# A nanobody against a Pseudomonas LexA-type DNA-binding domain

The surface this nanobody covers is mostly helical, mixing small and aromatic hydrophobic side chains with glutamates and lysines, and it extends into neighbouring loops. It belongs to a LexA repressor DNA-binding domain-containing protein from Pseudomonas. All structures and effects on binding described here are computed, not measured.

Target sequence: MQMQTKNELTPVQAETLAFIAEYRKKNGYSATVAEMAKAADVNGNAISGRITTMIKKGAITKTPGIARSIRPVLR

Starting nanobody: EVQLVESGGGLVQPGGSLTLSCAASGFTFSRSRGAWYRQAPGKKRELVAGIMANGFPFYMDSVKGRFTISRDNAKNSVYLQMNSLRAEDTAVYYCATTQNVGGDDPRVWGQGTLVTVSS

A model of the two together, with the target as the first chain:
């Protein structure tokens, strides 16, 4: 494996990361899975699965049990 | 059959502007996200800007404030307005979309349009 700290994101994952960051900048709080699903016009299960994979890749994090906690990993 | 056709590329001086267009056939953008990617020689294809199904735009930091993505559902088209162009914007620009199905990759790509920013 390369010595870099994160895996390469797929195009859809990169777009989702950009949305997460932009939503936080414009609103001052994190988007929910439901809000992401509505913006993308896909079902929530697709977003939830995508979020899980992006967390494993180190691109985003969330705090279990805390609403609106999905956010970019700034390192 | 689903097809995307990019146009509007060309040679432009630094500081100049171009408008890229992406016309779709065989599907309707109105329920699909649109995105622009670019690939410079020897580099991997990278996201530039996108627009969500509900019209929410997003941009990579390298182009914020200079590029604007928009969608015209009546014309089944997505546009990328590129202002204040720099040499590092030189690349083949690709339009991409998904068909509102699951998956991690765009399902449809265009053929690309070359943008060259050079003195």
């Amino acid at each position: 494996m390369q010595m870099q700290t994160k895996n390469e994101l797929t195009p859809v994952q990169a777009e989702t990361l950009a949305f997460i960051a932009e939503y936080r900048k414009k609103n001052g709080y994190s988007a929910t899975v439901a809000e992401m699903a509505k913006a993308a016009d896909v079902n929530g299960n697709a977003i939830s699965g995508r979020i899980t994979t992006m967390i494993k890749k180190g691109a985003i994090t969330k705090t279990p049990g805390i609403a609106r906690s999905i956010r970019p990993v700034l390192r | 059959e689903v097809q995307l056709v990019e146009s509007g590329g060309g040679l432009v001086q630094p500081g100049g502007s171009l408008t890229l267009s992406c016309a779709a056939s065989g599907f309707t953008f109105s329920r699909s996200r649109g995105a622009w990617y670019r690939q410079a020689p020897g580099k991997k294809r990278e996201l530039v800007a996108g627009i969500m199904a509900n019209g929410f735009p997003f941009y990579m930091d390298s182009v914020k404030g200079r590029f604007t993505i928009s969608r015209d559902n009546a014309k089944n088209s997505v546009y990328l307005q590129m202002n204040s162009l720099r040499a590092e914007d030189t690349a083949v620009y690709y339009c991409a979309t998904t068909q509102n199905v699951g998956g991690d990759d765009p399902r449809v790509w265009g053929q690309g349009t070359l943008v060259t920013v050079s003195s």

Numbering is sequential along each chain and follows no antibody scheme. Each step alters the baseline, the best binder so far, and its replacements carry forward only if they improve on it.

## Step 1

With methionine 52 to leucine in CDR2, the complex is likely looser than the baseline's. Met52 lies against target Phe19, Ala39 and Ala40, and the variant cannot be placed reliably. Branched leucine may fit this hydrophobic patch less well than flexible methionine.

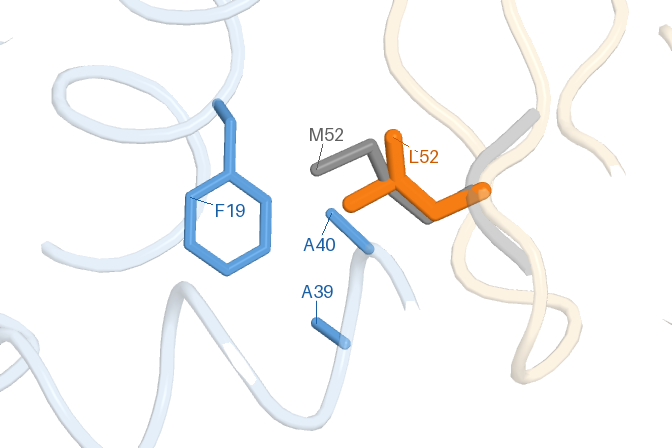
Methionine 52 to leucine, with the old side chain gray, the new one orange, and target Phe19, Ala39 and Ala40 blue. Dashes in these pictures mark polar contacts in a single prediction; some don't hold up in repeat predictions, and the text doesn't count them.

## Step 2

When phenylalanine 56 to lysine and proline 106 to phenylalanine enter the binder, predicted affinity falls. Phe56 in CDR2 rests on target Phe19, Glu22, Tyr23 and Lys26, while Pro106 in CDR3 has no consistent partner. The variant's pose is uncertain, but lost aromatic packing is a plausible cause.

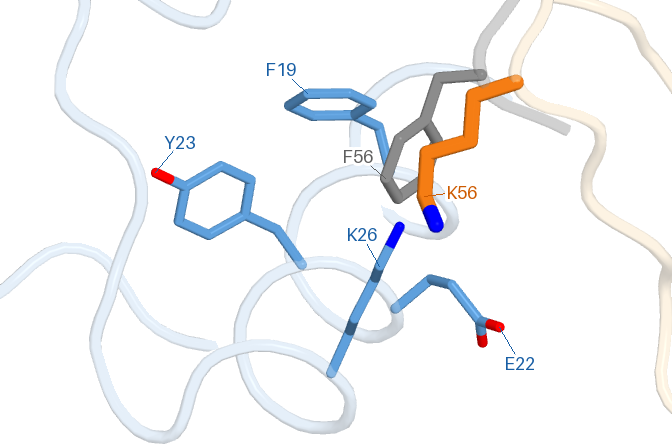
Phenylalanine 56 to lysine beside target Phe19, Glu22, Tyr23 and Lys26.

## Step 3

Once arginine 31 to lysine is made in CDR1, the modelled interaction is preserved. Arg31 only grazes target Asp41 and lysine makes no lasting contact, as befits a peripheral position.

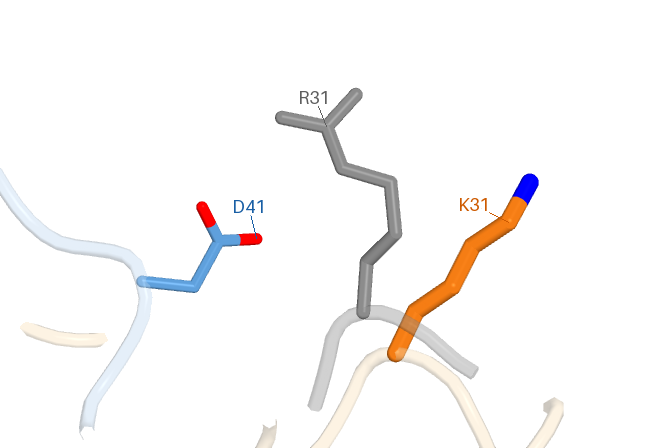
Arginine 31 to lysine near target Asp41.

## Step 4

A binder bearing methionine 52 to tyrosine and alanine 53 to asparagine likely forms a looser complex. Next to Met52, Ala53 shares a backbone hydrogen bond with target Ala39 and touches Ala40 and Asp41. No dependable pose emerges, and either larger side chain could crowd this close approach.

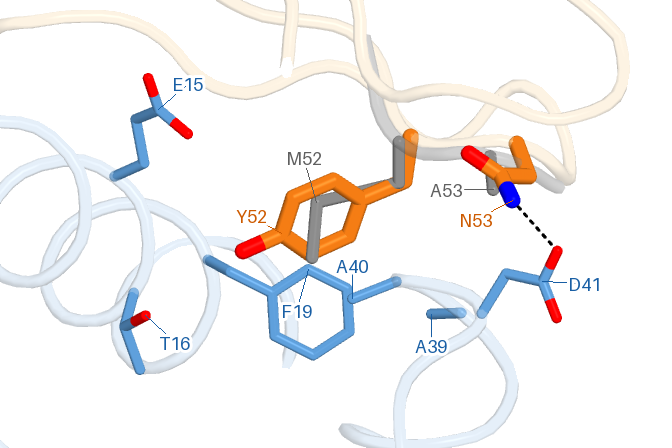
Methionine 52 to tyrosine and alanine 53 to asparagine, with target Phe19, Ala39, Ala40 and Asp41.

## Step 5

When phenylalanine 56 to lysine is introduced alone, computed affinity falls. The binder again lacks a reliable placement, so this half of step 2 is harmful by itself. Lysine could pair with target Glu22, but apparently cannot replace a ring lying against Phe19 and Tyr23.

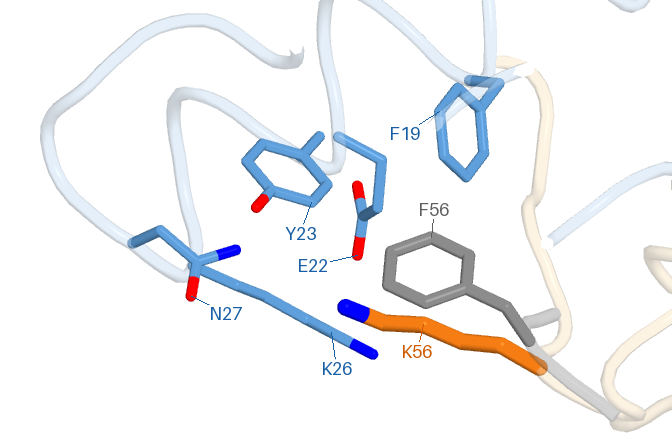
Phenylalanine 56 to lysine, laid onto the earlier pose, with target Phe19, Glu22, Tyr23 and Lys26.

## Step 6

Once phenylalanine 58 to leucine and threonine 98 to tyrosine are made, the predicted interaction is undermined. Phe58 in CDR2 covers target Glu15, Ala18 and Glu22 along one helix face; Thr98 in CDR3 has no regular contact. Without a trustworthy new pose, lost coverage and added bulk both remain possible causes.

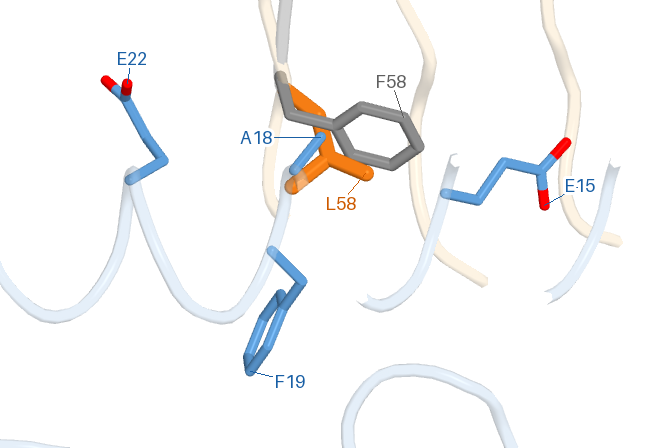
Phenylalanine 58 to leucine against target Glu15, Ala18, Phe19 and Glu22.

## Step 7

With glycine 103 to glutamate and aspartate 104 to phenylalanine in CDR3, the complex is likely about as tight as before. Gly103 brushes target Val12 and Arg50, and Asp104 brushes target Thr10. Afterwards Glu103 hydrogen-bonds to target Gln13, Phe104 finds no partner, and binder Tyr37 loses its bond to the target's Pro11 backbone. Gain and loss may cancel.

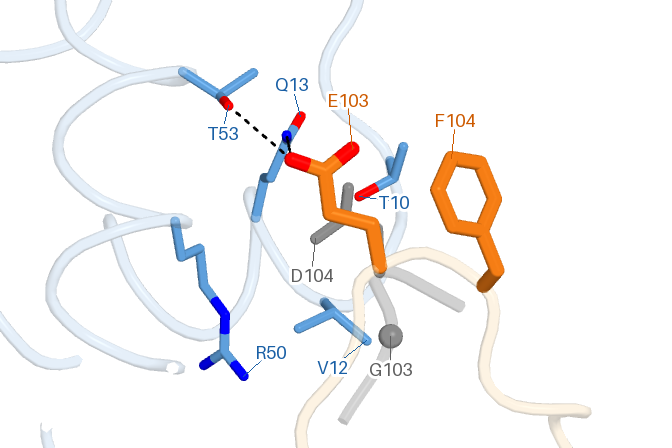
Glycine 103 to glutamate and aspartate 104 to phenylalanine, with target Thr10, Val12, Gln13 and Arg50.

## Step 8

When proline 57 to isoleucine enters CDR2, predicted affinity rises. Both residues merely skim target Glu22 and Lys26, so direct contacts do not explain the gain. Removing proline's backbone constraint may help the flanking Phe56 and Phe58 settle. Ile57 joins the baseline.

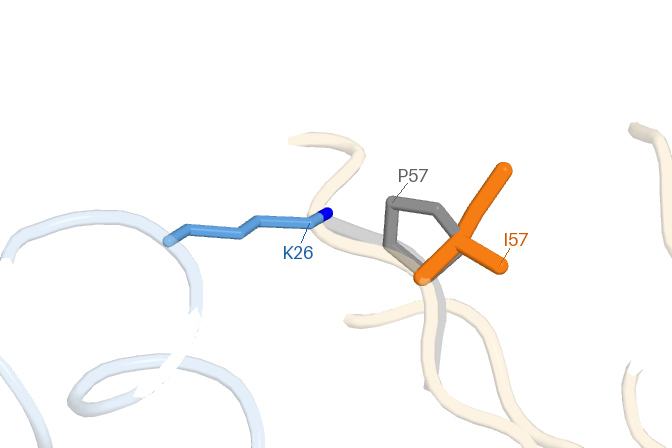
Proline 57 to isoleucine near target Lys26.

## Step 9

Once aspartate 104 to serine and proline 106 to glycine are made, the computed interaction stays about the same. In the current baseline, Asp104 forms a salt bridge with target Arg50 and Pro106 rests on target Pro11. Both contacts vanish, suggesting that neither is essential here.

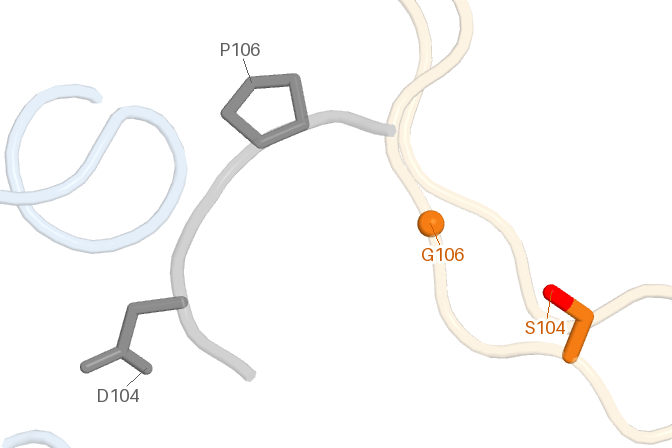
Aspartate 104 to serine and proline 106 to glycine, with the old binder laid onto the new pose.

## Step 10

The complex bearing glycine 103 to tryptophan is likely no different in strength from the baseline's. Gly103 has no stable contact, and the indole only just reaches target Arg50. Binder Val101 gains packing against target Val42, without evident benefit.

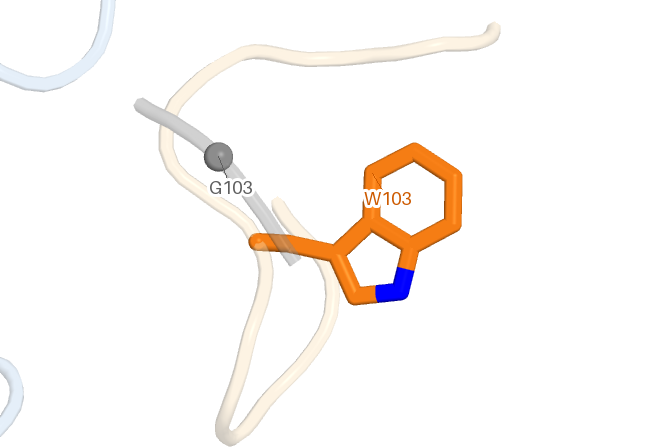
Glycine 103 to tryptophan, with no target residue close enough to draw.

## Step 11

When alanine 53 to phenylalanine is introduced, expected affinity holds. The backbone bond to target Ala39 and the contact with Ala40 persist, and the new residue also reaches target Asp41. This position seems to work through its backbone and tolerate bulk.

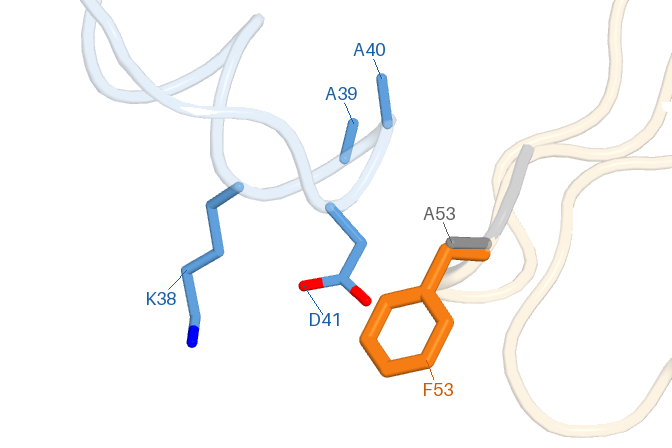
Alanine 53 to phenylalanine beside target Lys38, Ala39, Ala40 and Asp41.

## Step 12

Once alanine 35 to lysine is made in CDR1, the modelled interaction is severely undermined. Ala35 lightly touches target Glu15, and the variant has no convincing pose. Although the charges are complementary, binder Arg33 and Tyr37 already engage that glutamate, probably leaving no room for lysine.

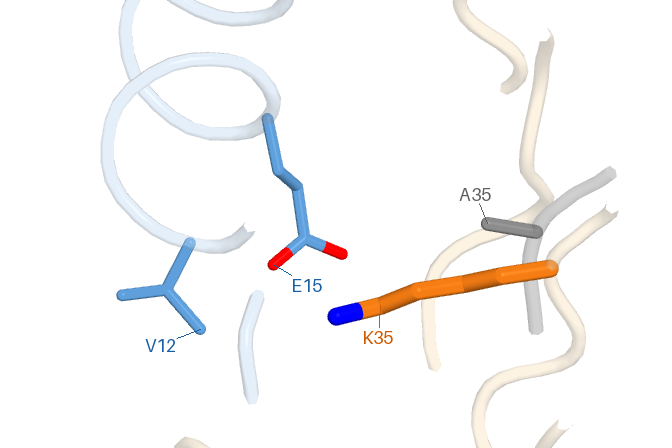
Alanine 35 to lysine near target Val12 and Glu15.

## Step 13

With alanine 35 to lysine and phenylalanine 56 to tyrosine together, the complex is likely far looser. The binder again cannot be positioned with confidence. Lys35 alone suffices for such a loss, so tyrosine's fit against target Phe19 and Tyr23 remains unknown.

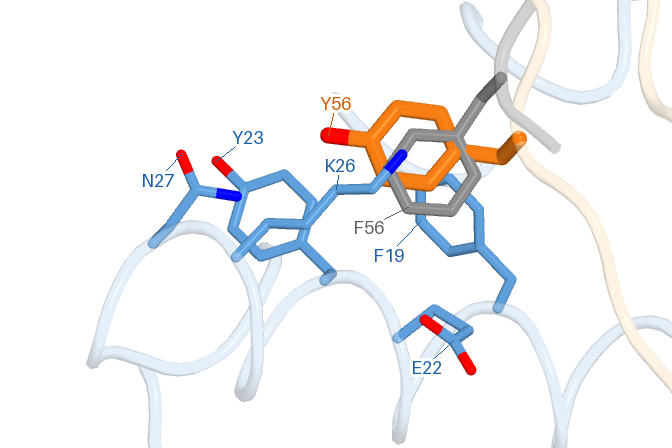
Phenylalanine 56 to tyrosine beside target Phe19, Glu22, Tyr23 and Lys26.

## Step 14

When methionine 52 to leucine accompanies aspartate 104 to asparagine, predicted affinity falls sharply. The pose is unresolved. Asparagine cannot keep the salt bridge to target Arg50, but step 9 tolerates that loss, whereas step 1 implicates leucine. Their shares here cannot be separated.

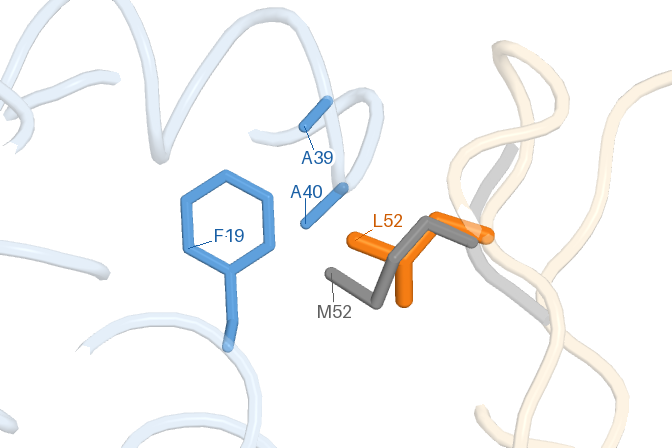
Methionine 52 to leucine against target Phe19, Ala39 and Ala40.

## Step 15

Once aspartate 104 to threonine is made, the computed interaction is strengthened. Thr104 gives up the salt bridge to target Arg50 and has no regular partner, but binder Arg33 also ceases to lie near that arginine. Reduced repulsion may help, as may threonine's influence on loop shape, since the earlier paired replacements of Asp104 bring no gain. Thr104 joins the baseline.

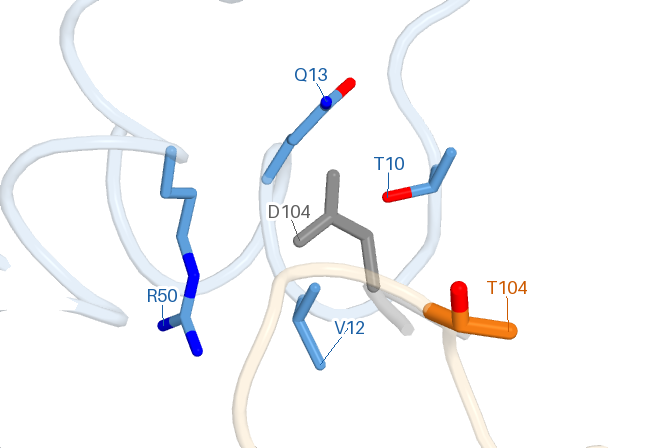
Aspartate 104 to threonine, with target Thr10, Val12, Gln13 and Arg50.

## Step 16

A binder bearing aspartate 105 to tryptophan in CDR3 likely forms a looser complex. Asp105 hydrogen-bonds to target Thr10 and leans on Val12; tryptophan meets target Val42 instead. The new packing apparently fails to repay the loss of a polar anchor.

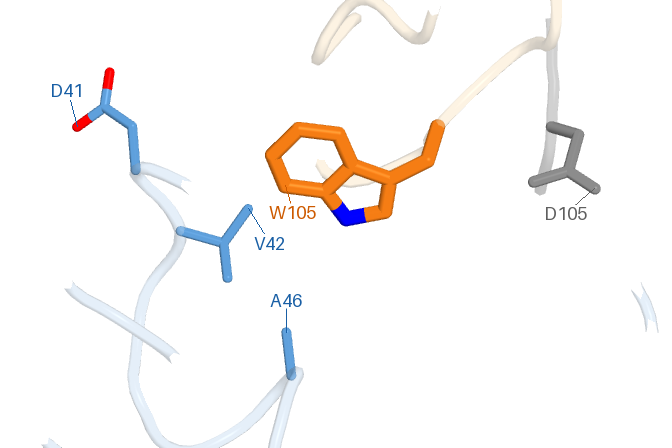
Aspartate 105 to tryptophan near target Asp41, Val42 and Ala46, with the old binder laid onto the new pose.

## Step 17

When asparagine 100 to tyrosine and glycine 103 to tryptophan enter CDR3, predicted affinity rises. Tyr100 loses asparagine's faint contact with target Val42. Where glycine has no partner, Trp103 nestles among target Val12, Glu15, Thr16, Ala40 and Ile47, hydrogen-bonding to Glu15 and, through its backbone, to Arg50. An indole suits this mixed site, offering a broad hydrophobic face and a hydrogen-bond donor.

The same tryptophan is neutral in step 10, so its seating may depend on Tyr100, Thr104 or both. Both new replacements join the baseline.

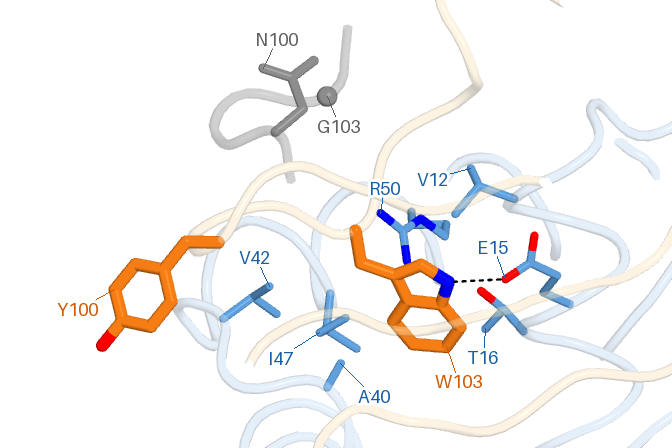
Asparagine 100 to tyrosine and glycine 103 to tryptophan near target Val12, Glu15, Val42, Ile47 and Arg50, with the old binder laid onto the new pose.

## Step 18

Once tyrosine 100 to arginine is made, the modelled interaction is greatly undermined. Arg100 grazes target Asp41 and Val42, while Trp103 loses its hold on target Val12 and Glu15. New contacts, including a salt bridge from binder Arg107 to target Glu15, do not compensate. Tyr100, despite lacking a target partner, may support the loop shape that seats Trp103.

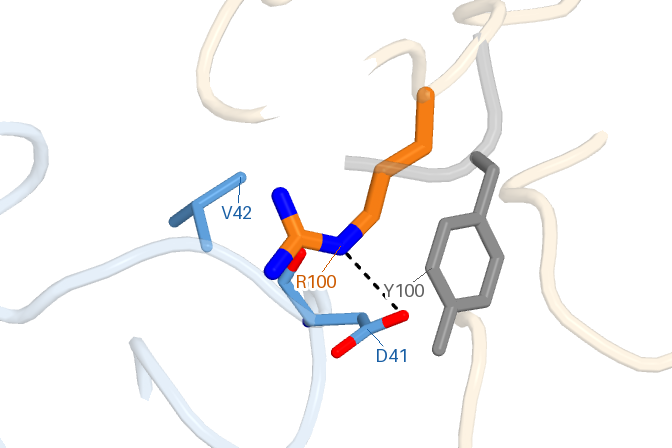
Tyrosine 100 to arginine near target Asp41 and Val42.

## Step 19

With aspartate 105 to tyrosine and proline 106 to tyrosine, the complex is likely much looser. Tyr105 still touches target Val12 but lacks aspartate's hydrogen bonds to Thr10 and the Val12 backbone, and Tyr106 abandons target Pro11. Binder Trp103 again parts from target Val12 and Glu15, and binder Arg33 nears target Arg50. These changes appear to outweigh new contacts from binder Asp61 and Tyr100 to target Lys25 and Val42, respectively.

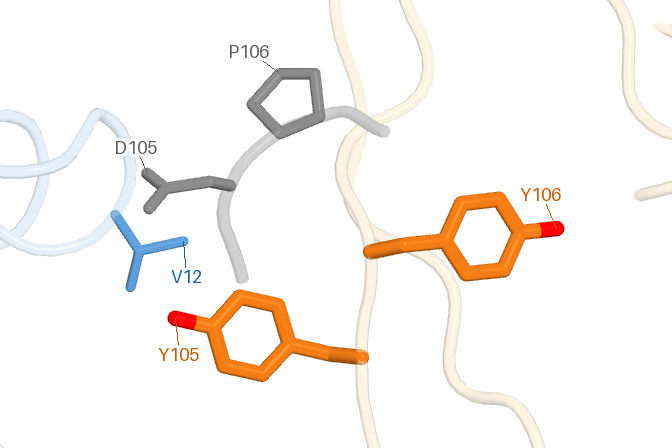
Aspartate 105 to tyrosine and proline 106 to tyrosine near target Val12, with the old binder laid onto the new pose.

## What the target asks of a binder

The best design is that of step 17, carrying Ile57, Tyr100, Trp103 and Thr104. It is predicted to bind far better than the start, with moderate confidence in the modelled interface.

Final nanobody: EVQLVESGGGLVQPGGSLTLSCAASGFTFSRSRGAWYRQAPGKKRELVAGIMANGFIFYMDSVKGRFTISRDNAKNSVYLQMNSLRAEDTAVYYCATTQYVGWTDPRVWGQGTLVTVSS

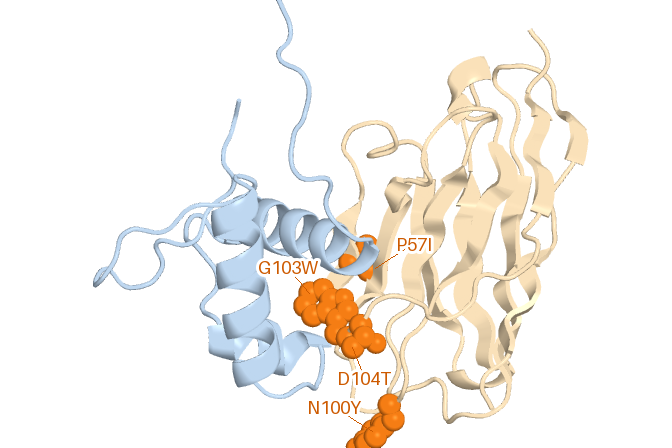
The final complex, with the target pale blue, the binder pale orange and side chains that differ from the start as orange spheres.

In CDR2, the predictions favor flexible methionine at 52 and aromatic rings at 56 and 58, gathered around target Phe19, although Phe58 is never varied alone. Isoleucine is preferred to proline at 57, and the backbones of 53 and 54 bond to target Ala39. Binder Arg33 and Tyr37 engage target Glu15, with a small residue favored nearby at 35. Framework Lys44 and Lys64 pair with target Glu8 and Glu22, and binder Leu47 adds packing, though none of these three is varied.

In CDR3, the predictions favor tryptophan at 103 in the company of Tyr100 and Thr104, a hydrogen-bonding aspartate at 105, and, less firmly, proline at 106. They disfavor lysine at 35 or 56, leucine at 52, arginine at 100 and large aromatics at 105. On this surface, a nearby opposite charge appears to count for less than close packing and a loop shaped to deliver it.